# Mutating a nanobody against an archaeal winged helix protein

The target was a winged helix DNA-binding protein from a Nitrososphaerota archaeon, possibly one domain of the full protein.

Target sequence: MSKQKYRSEIGIVLDILNLLESGGQDGVIISAISRTANESYNSVNQRCQKLVKGGLITHERNSKNCRYAITEKGIKFAAVLRQFADTVKLLDIRY

Starting nanobody, numbered sequentially rather than by an antibody scheme: QVQLVESGGGLVQAGGTLKLSCAASGSISDLDAMAWYRQAPGKQRELVASIYQEFGESYADSVKGRFTISKDNAENTLYLRMNSLKPEDTAVYYCKARKIVDRSSEHYWGQGTQVTVSS

Predicted complex (target, then binder):
């Protein structure tokens, strides 16, 4: 992956999880997630489905719009990713 | 089905303390998160504090340092300890629980308990 223009996939996931953490237990609609991830609806939808399969986020049962909320596992994972990102930045390591 | 019953509301003078309880019953094995919301007359319902099963408390800025959320997992009871109460805290306080079933979330609400803080 080119390091000049691309966010890493881990970076994109962290941006999504941070947004969902701010949305609390009520969650965030996919259009807001798409804006934060700076990705198309289809790309974001695929990414969120992976996160659902991993138990990091949950989709809202009342499914008029795709709304996702972070789980406890997702919060723990986001904390790990933030710690990783901070350490990488401190060491000036590109990923 | 999940039933939530709040208690502990009442009338208190500014600077006072109250402790709210929310007893959860029914099909509660899959509850992963709980929260307190409040709604003042003429205002939208707002999040006050939230807590996950084993980890993670969060508070609205307006209550940080004054309110403490906690949960007794053995008794399936959520608490909100409210210190240094202000007239602005006057509202109906609602307990909310989230249940995750088959990777989908469902939300349940209690009936609410009134908290009135006199100046």
């Amino acid at each position: 992956m080119s390091k000049q223009k691309y966010r890493s996939e881990i970076g994109i996931v962290l941006d999504i999880l941070n947004l969902l953490e701010s949305g609390g237990q009520d969650g965030v609609i996919i259009s807001a997630i798409s804006r934060t991830a700076n990705e198309s609806y289809n790309s974001v939808n695929q990414r969120c489905q992976k996160l659902v399969k991993g138990g990091l986020i949950t989709h809202e049962r009342n499914s008029k719009n795709c709304r996702y909320a972070i789980t406890e596992k997702g919060i723990k994972f986001a904390a790990v990713l933030r710690q990783f990102a901070d350490t990488v930045k401190l060491l000036d390591i590109r990923y | 089905q999940v039933q939530l019953v709040e208690s502990g509301g009442g009338l208190v003078q500014a600077g006072g303390t109250l402790k709210l309880s929310c007893a959860a019953s029914g099909s509660i094995s899959d509850l992963d998160a709980m929260a307190w919301y409040r709604q003042a007359p003429g205002k939208q319902r707002e999040l006050v504090a939230s807590i996950y099963q084993e980890f993670g408390e969060s508070y609205a800025d307006s209550v940080k340092g004054r309110f403490t959320i906690s949960k007794d997992n053995a008794e399936n009871t959520l608490y909100l300890r409210m210190n240094s109460l202000k007239p602005e805290d006057t509202a109906v306080y609602y307990c909310k629980a989230r249940k995750i079933v088959d990777r989908s979330s469902e939300h349940y609400w209690g009936q609410g308990t009134q908290v009135t803080v006199s100046s």

The site on the target comprised helical residues (E21, S22, V52, K53, E72, I75, K76), strand residues (T58 to E60, A69, I70) and loop residues (G24 to D26, T71). All structures and effects on binding were computed, not measured. Each mutant was compared with the parent, the best design up to that point. Mutations always refer to the binder.

## 1. Y52Q, I100N and H107Y

In CDR2, Y52 lay against target Q25, E72 and I75. In CDR3, I100 grazed target T58 and T71, and H107 hydrogen-bonded to target E60. Modelled with the target, the mutant was seemingly a much weaker binder. It had no reliable pose, so the loss could not be traced to one mutation.

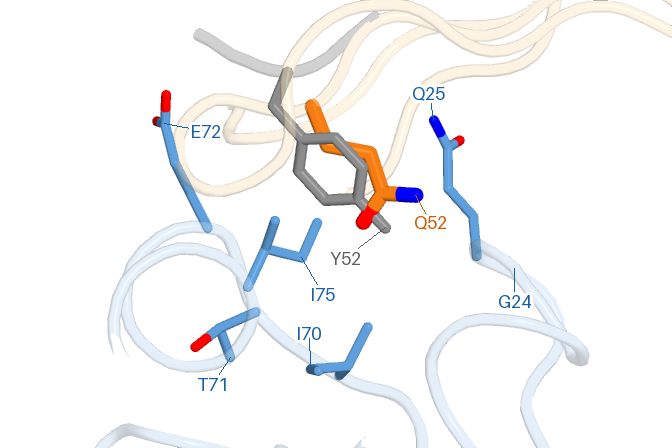
Y52Q overlaid on the parent's pose near target Q25, E72 and I75, with the old side chain gray, the new one orange and target residues blue. Dashes in these pictures mark polar contacts in a single prediction; the text follows the consensus of the predictions, so the two can differ.

## 2. D32E, F55V and S58R

D32, in CDR1, brushed target T71 and E72. In CDR2, F55 packed against target E72, I75 and K76, while S58 had no steady partner. The mutations seemed to enhance predicted affinity, and the mutant became the parent.

E32 hydrogen-bonded to the backbone of target E72, R58 formed a salt bridge with target E21, and V55 kept the phenylalanine's contacts. Binder R98 also gained bonds to target T58 and E60. The longer side chains at 32 and 58 probably reached partners that the shorter ones could not.

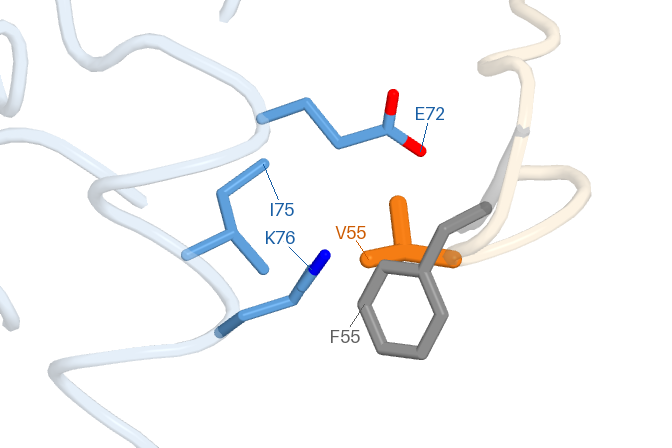
F55V beside target E72, I75 and K76.

## 3. V55I, R98Y and S105N

V55 rested on the target's E72 helix. In CDR3, R98 contacted target Q25, T58, E60 and the I70 backbone, and S105 hydrogen-bonded to target T58 and E60. When introduced into the parent, the mutations severely impaired predicted binding, leaving no dependable pose. Tyrosine lacks arginine's charge and multiple hydrogen-bond donors, a possible cause.

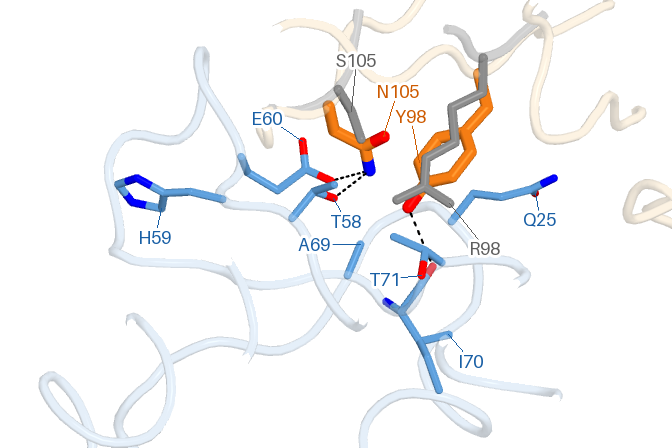
R98Y and S105N near target Q25, T58, E60 and I70.

## 4. K96G, V101K and R103G

Within CDR3, K96 formed a salt bridge with target D26, and V101 skimmed target R61. R103 packed against target V52 and K53 and bonded backbone to backbone with target H59. The modelled mutant bound about as well as the parent, which was retained.

G96 and K101 made no steady contacts, but G103 kept the backbone bond, which needs no side chain. The lost salt bridge and packing appeared dispensable in this combination.

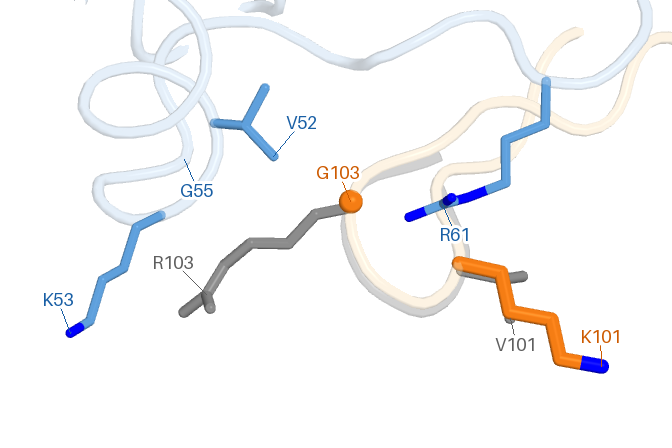
R103G and V101K near target V52, K53 and R61.

## 5. Y52R, R58S and V101G

Y52 packed against target E72 and I75, R58 paired with target E21, and V101 lay at the edge of target R61. The mutations seemed to diminish predicted affinity sharply, and no convincing pose emerged. Serine is probably too short to reach target E21, although its effect was not isolated.

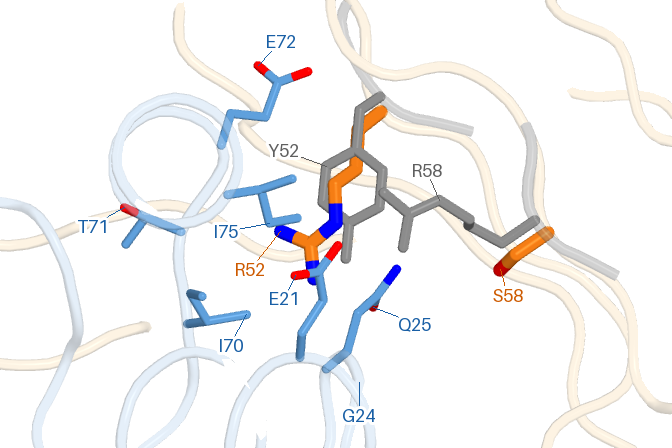
Y52R and R58S near target E21, E72 and I75.

## 6. Y52L, Q53K and V55T

All three CDR2 residues contacted target E72; Y52 and V55 also touched target I75, and V55 reached target K76. Introducing the mutations had little effect on predicted binding, and the parent stood.

L52 still packed against target E72, K53 only grazed it, and T55 kept just its backbone hydrogen bond. New bonds from binder R98 to target Q25 and A69 may have offset the lost packing.

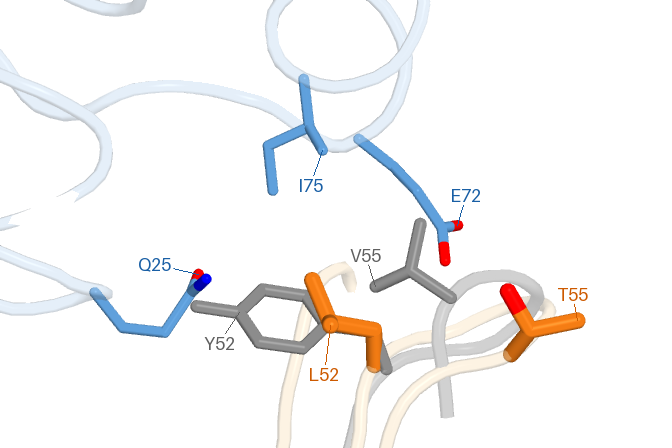
V55T and Y52L near target Q25, E72 and I75, with the parent overlaid on the mutant's pose.

## 7. A33S, Q53N and S104T

A33, in CDR1, lightly touched target Q25, and the Q53 backbone bonded to target E72. S104, in CDR3, bonded to the backbone of target H59 and lay against target R61. In the modelled complex, the mutant was seemingly a stronger binder, and it became the parent.

The S33 hydroxyl offered a polar partner to target Q25 and a hydrogen bond formed. N53 kept the backbone bond, and T104 packed against both target H59 and R61. These small changes plausibly refined the existing fit.

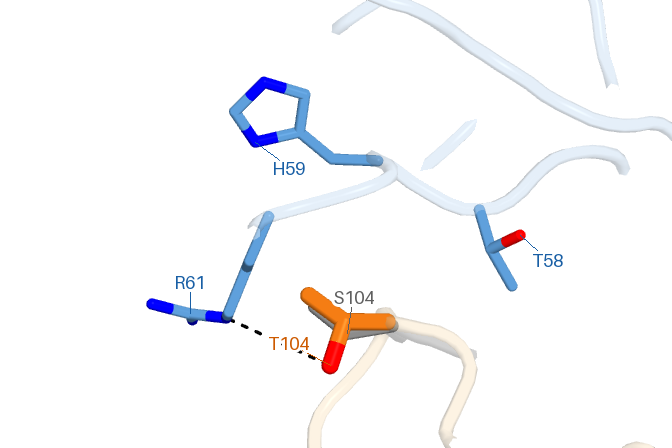
S104T beside target T58, H59 and R61.

## 8. E54I, T104Q and H107S

E54, in CDR2, contacted target E72 and formed a salt bridge with target K76. T104 lay against target H59 and R61, and H107 bonded to target E60. The mutations seemed to reduce predicted affinity greatly, and the pose became uncertain. Isoleucine cannot pair with lysine, and serine has less reach than histidine, so polar contacts at both ends of the site may have been lost.

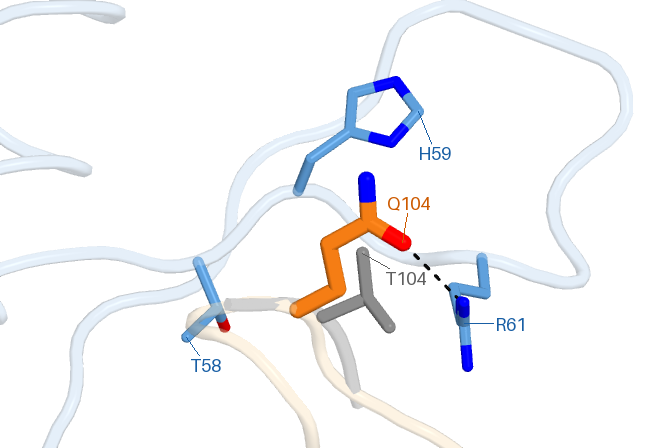
T104Q beside target T58, H59 and R61.

## 9. E32L, I100V and E106D

E32 packed against target T71 and bonded to the target E72 backbone. I100 touched target T58 and T71, while E106, also in CDR3, had no steady partner. Once introduced, the mutations strongly impaired predicted binding.

L32 packed against target T71 and E72 without the hydrogen bond, and V100 touched only target T58. D106 gained a salt bridge with target R61, which apparently did not compensate.

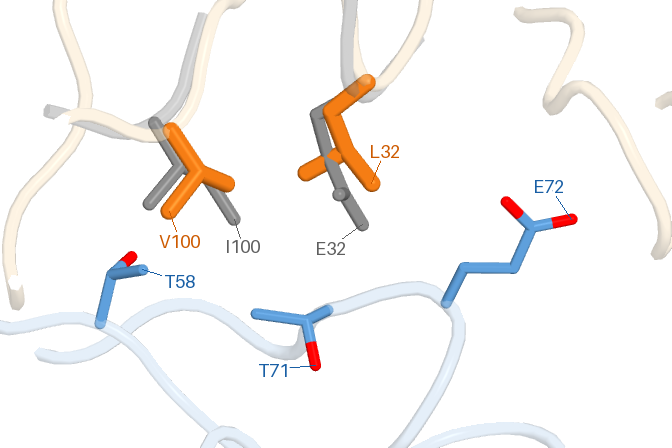
E32L and I100V near target T58, T71 and E72.

## 10. E32Q, S50A and T104Y

E32 contacted target T71 and E72, S50 in CDR2 brushed target Q25, and T104 rested on target H59 and R61. The modelled mutant was seemingly no different as a binder and was not carried forward.

Q32 packed without the hydrogen bond, A50 settled against target Q25, and Y104 kept the threonine's partners. Binder S105 and E106 gained bonds to target H59 and R61, respectively. The bond from position 32 thus seemed replaceable, at least with a polar residue there and gains elsewhere.

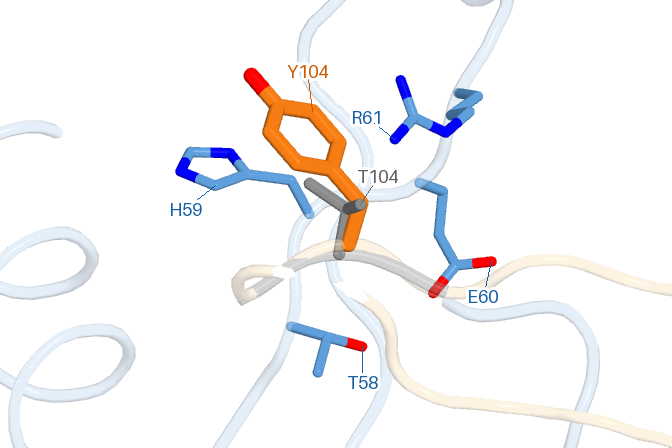
T104Y beside target T58, H59, E60 and R61.

## 11. Y52P, R98Y and S105P

Y52 lay on target E72 and I75, R98 contacted target Q25, T58 and I70, and S105 bonded to target T58 and E60. The mutations seemed to weaken predicted affinity drastically, with no trustworthy pose. Besides removing the arginine, they added two prolines, which restrict the backbone and may have distorted both loops.

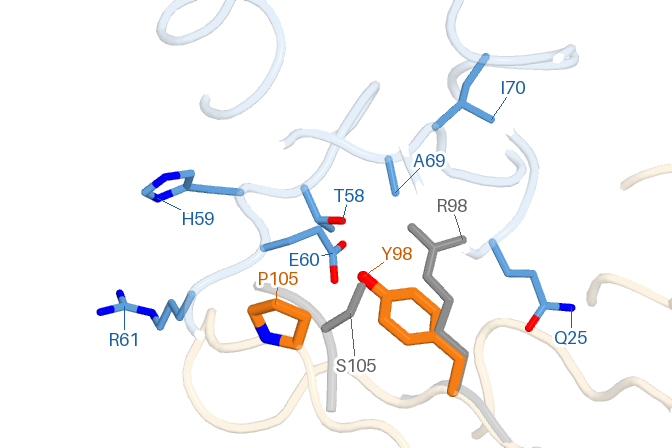
R98Y and S105P overlaid on the parent's pose near target Q25, T58, E60 and I70.

## 12. S33T, N53Y and S105N

S33 hydrogen-bonded to target Q25, the N53 backbone to target E72, and S105 to target T58 and E60. When introduced, the mutations greatly impaired predicted binding, and the binder could not be placed confidently. Each enlarged a side chain, so crowding was possible. This was also another loss involving S105N.

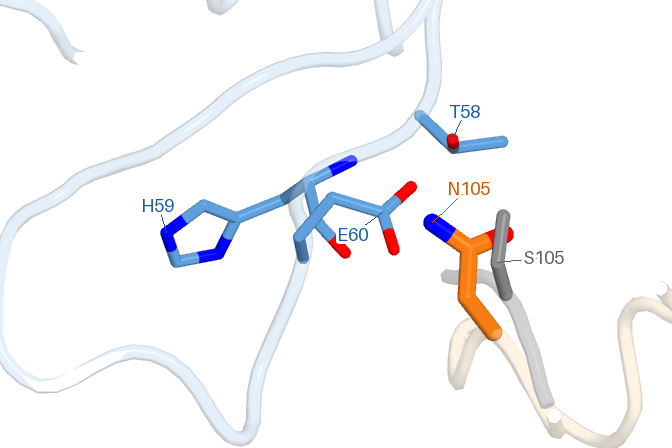
S105N overlaid on the parent's pose near target T58, H59 and E60.

## 13. E32L and N53S

E32 touched target T71, and both residues hydrogen-bonded with target E72. Modelled in complex, the mutant was seemingly a far weaker binder.

S53 preserved its backbone bond, whereas L32 only packed against target E72. New contacts with target Q25 from binder A35, Y52 and K96 did not rescue it. Together with mutants 9 and 10, this suggested that position 32 preferred a polar side chain to leucine.

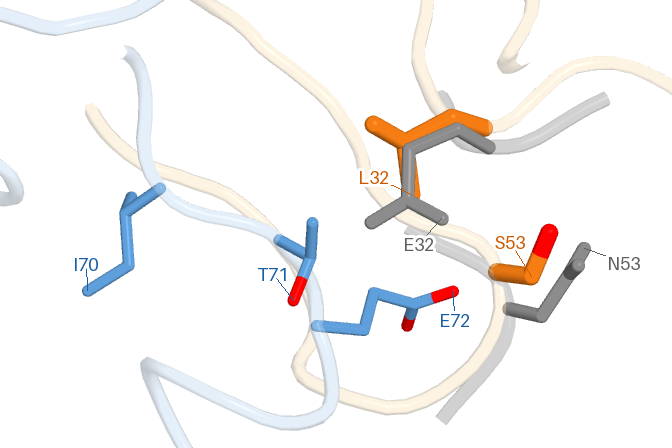
E32L and N53S near target I70, T71 and E72.

## 14. I100V, R103F and S105G

I100 packed against target T58 and T71, R103 contacted target V52, K53 and H59, and S105 bonded to target T58 and E60. The mutations seemed to lower predicted affinity steeply, and no reliable pose remained. Since mutant 4 tolerated losing the R103 side chain, the missing serine hydroxyl, the added ring or the shorter V100 were likelier causes.

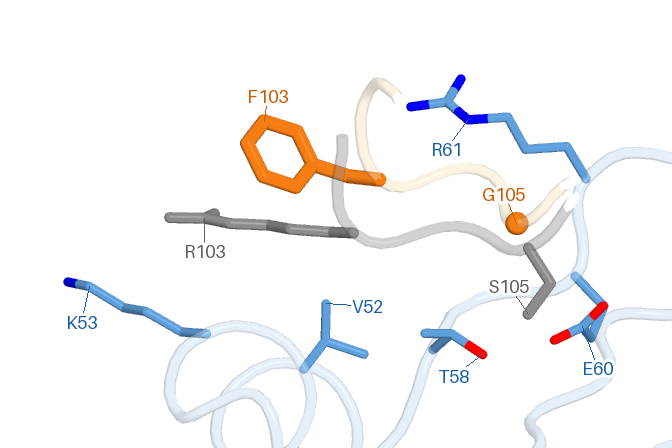
R103F and S105G overlaid on the parent's pose near target V52, K53, T58 and E60.

## 15. Y52R, R98Y and D102W

Y52 rested on target E72 and I75, R98 contacted target Q25, T58 and I70, and D102, in CDR3, paired with target R61. Introducing the mutations severely impaired predicted binding and left the pose unresolved. R98Y had again accompanied a large loss, this time with S105 intact, although the bulky tryptophan may have contributed.

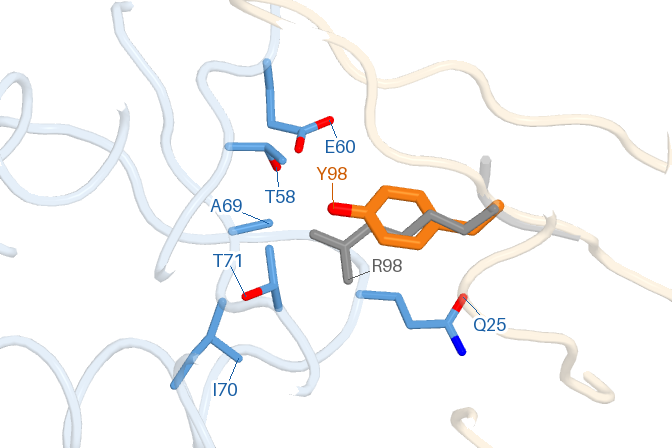
R98Y overlaid on the parent's pose near target Q25, T58, E60 and I70.

## 16. Y52R and D102G

Y52 packed against target E72 and I75, and D102 formed a salt bridge with target R61. The modelled mutant was seemingly a stronger binder and became the parent.

R52 kept the tyrosine's packing, G102 had no steady contact, and a few contacts elsewhere disappeared, so the contacts did not explain the gain. A positive charge near target E72, or a more flexible CDR3, might have helped. Y52R was therefore unlikely to have been the sole cause of the losses in mutants 5 and 15.

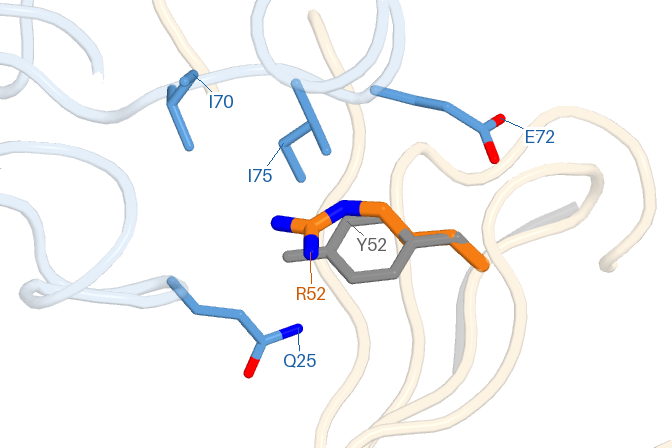
Y52R beside target Q25, I70, E72 and I75.

## 17. A35P, V55A and R98P

A35, in CDR1, grazed target Q25, and V55 packed against target E72, I75 and K76. R98 contacted target Q25, T58, E60 and the backbone of A69 and I70. The mutations seemed to diminish predicted affinity greatly, yielding no credible pose. Proline could not reproduce the arginine's network and may also have strained the backbone at either position.

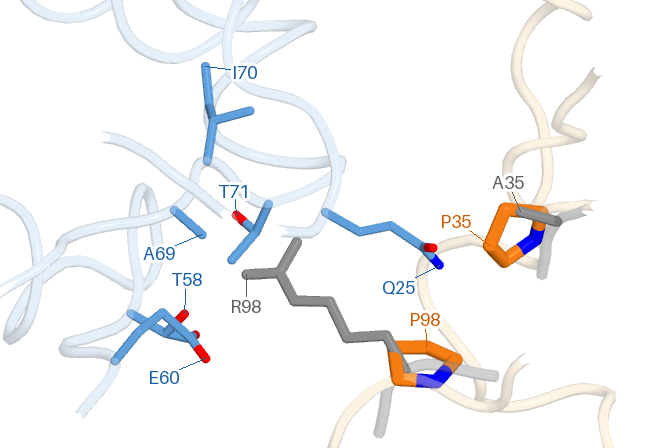
R98P and A35P overlaid on the parent's pose near target Q25, T58, E60 and I70.

## 18. E32P, S33T and M34Y

In CDR1, E32 contacted target T71 and E72, S33 bonded to target Q25, and M34 brushed that same glutamine. When introduced, the mutations markedly impaired predicted binding.

P32 had no steady contact, T33 packed against target Q25 without bonding, and Y34 remained peripheral. Binder E54 and V55 also lost their backbone bonds to target E72, suggesting that the disturbance spread to CDR2.

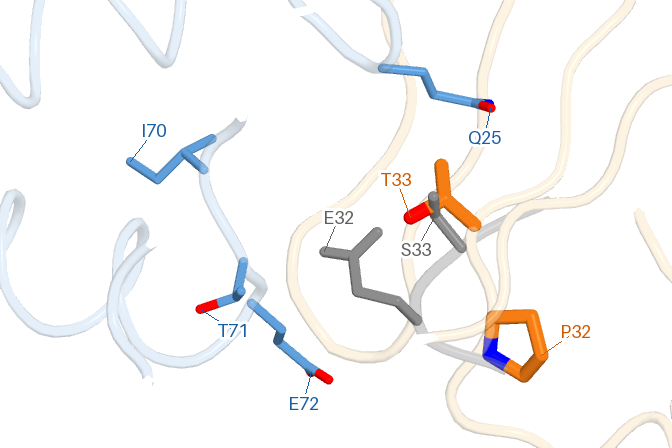
E32P and S33T near target Q25, T71 and E72.

## 19. R58A and K96L

R58 hydrogen-bonded to the backbone of target E21, while K96 packed against target Q25 and paired with target D26. In the model, the mutant was seemingly a much weaker binder.

A58 made no steady contact, L96 kept only the packing, and binder T104 exchanged its hydrogen bond to target H59 for packing. Because mutant 4 tolerated losing the K96 salt bridge, R58A was the likelier cause, though leucine itself may have been unfavorable.

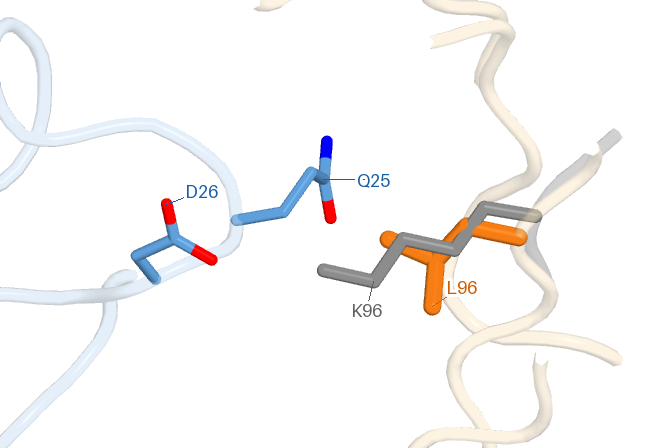
K96L beside target Q25 and D26.

## What the predictions favored

Mutant 16 was the best design, carrying D32E, A33S, Y52R, Q53N, F55V, S58R, D102G and S104T. Its predicted binding was far better than that of the starting nanobody, and its interface was modelled with moderate confidence.

Final sequence: QVQLVESGGGLVQAGGTLKLSCAASGSISDLESMAWYRQAPGKQRELVASIRNEVGERYADSVKGRFTISKDNAENTLYLRMNSLKPEDTAVYYCKARKIVGRTSEHYWGQGTQVTVSS

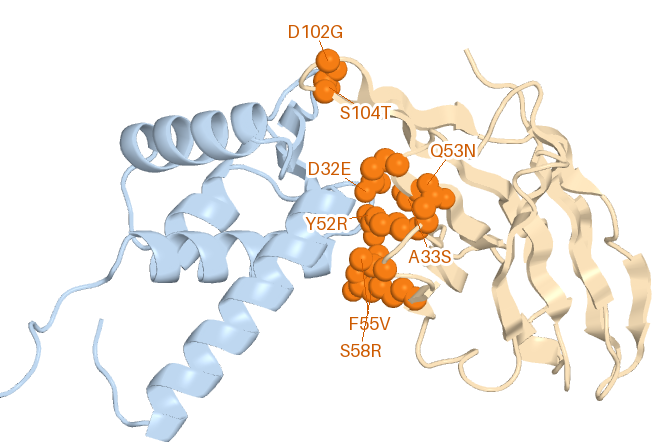
The final complex, with the target pale blue, the binder pale orange and side chains that differ from the start as orange spheres.

Mutations were always combined, so individual preferences remained inferences. In CDR3, the predictions favored arginine at 98, spanning target Q25, T58, E60, A69 and I70, with a small serine at 105 and histidine at 107 bonding to target E60. Every mutant that altered one of these three lost its pose.

In CDR1, they favored a long polar side chain at 32, beside target T71 and E72, and serine at 33 for target Q25. In CDR2, they favored arginine at 52 and compact valine at 55 against the target's E72 helix, glutamate at 54 opposite target K76, and arginine at 58 reaching target E21.

Binder positions 96 and 101 to 104 each tolerated some substitution. The changes to avoid, on these predictions, were prolines in the binding loops, leucine at 32, short residues at 58 and any replacement of R98 or S105.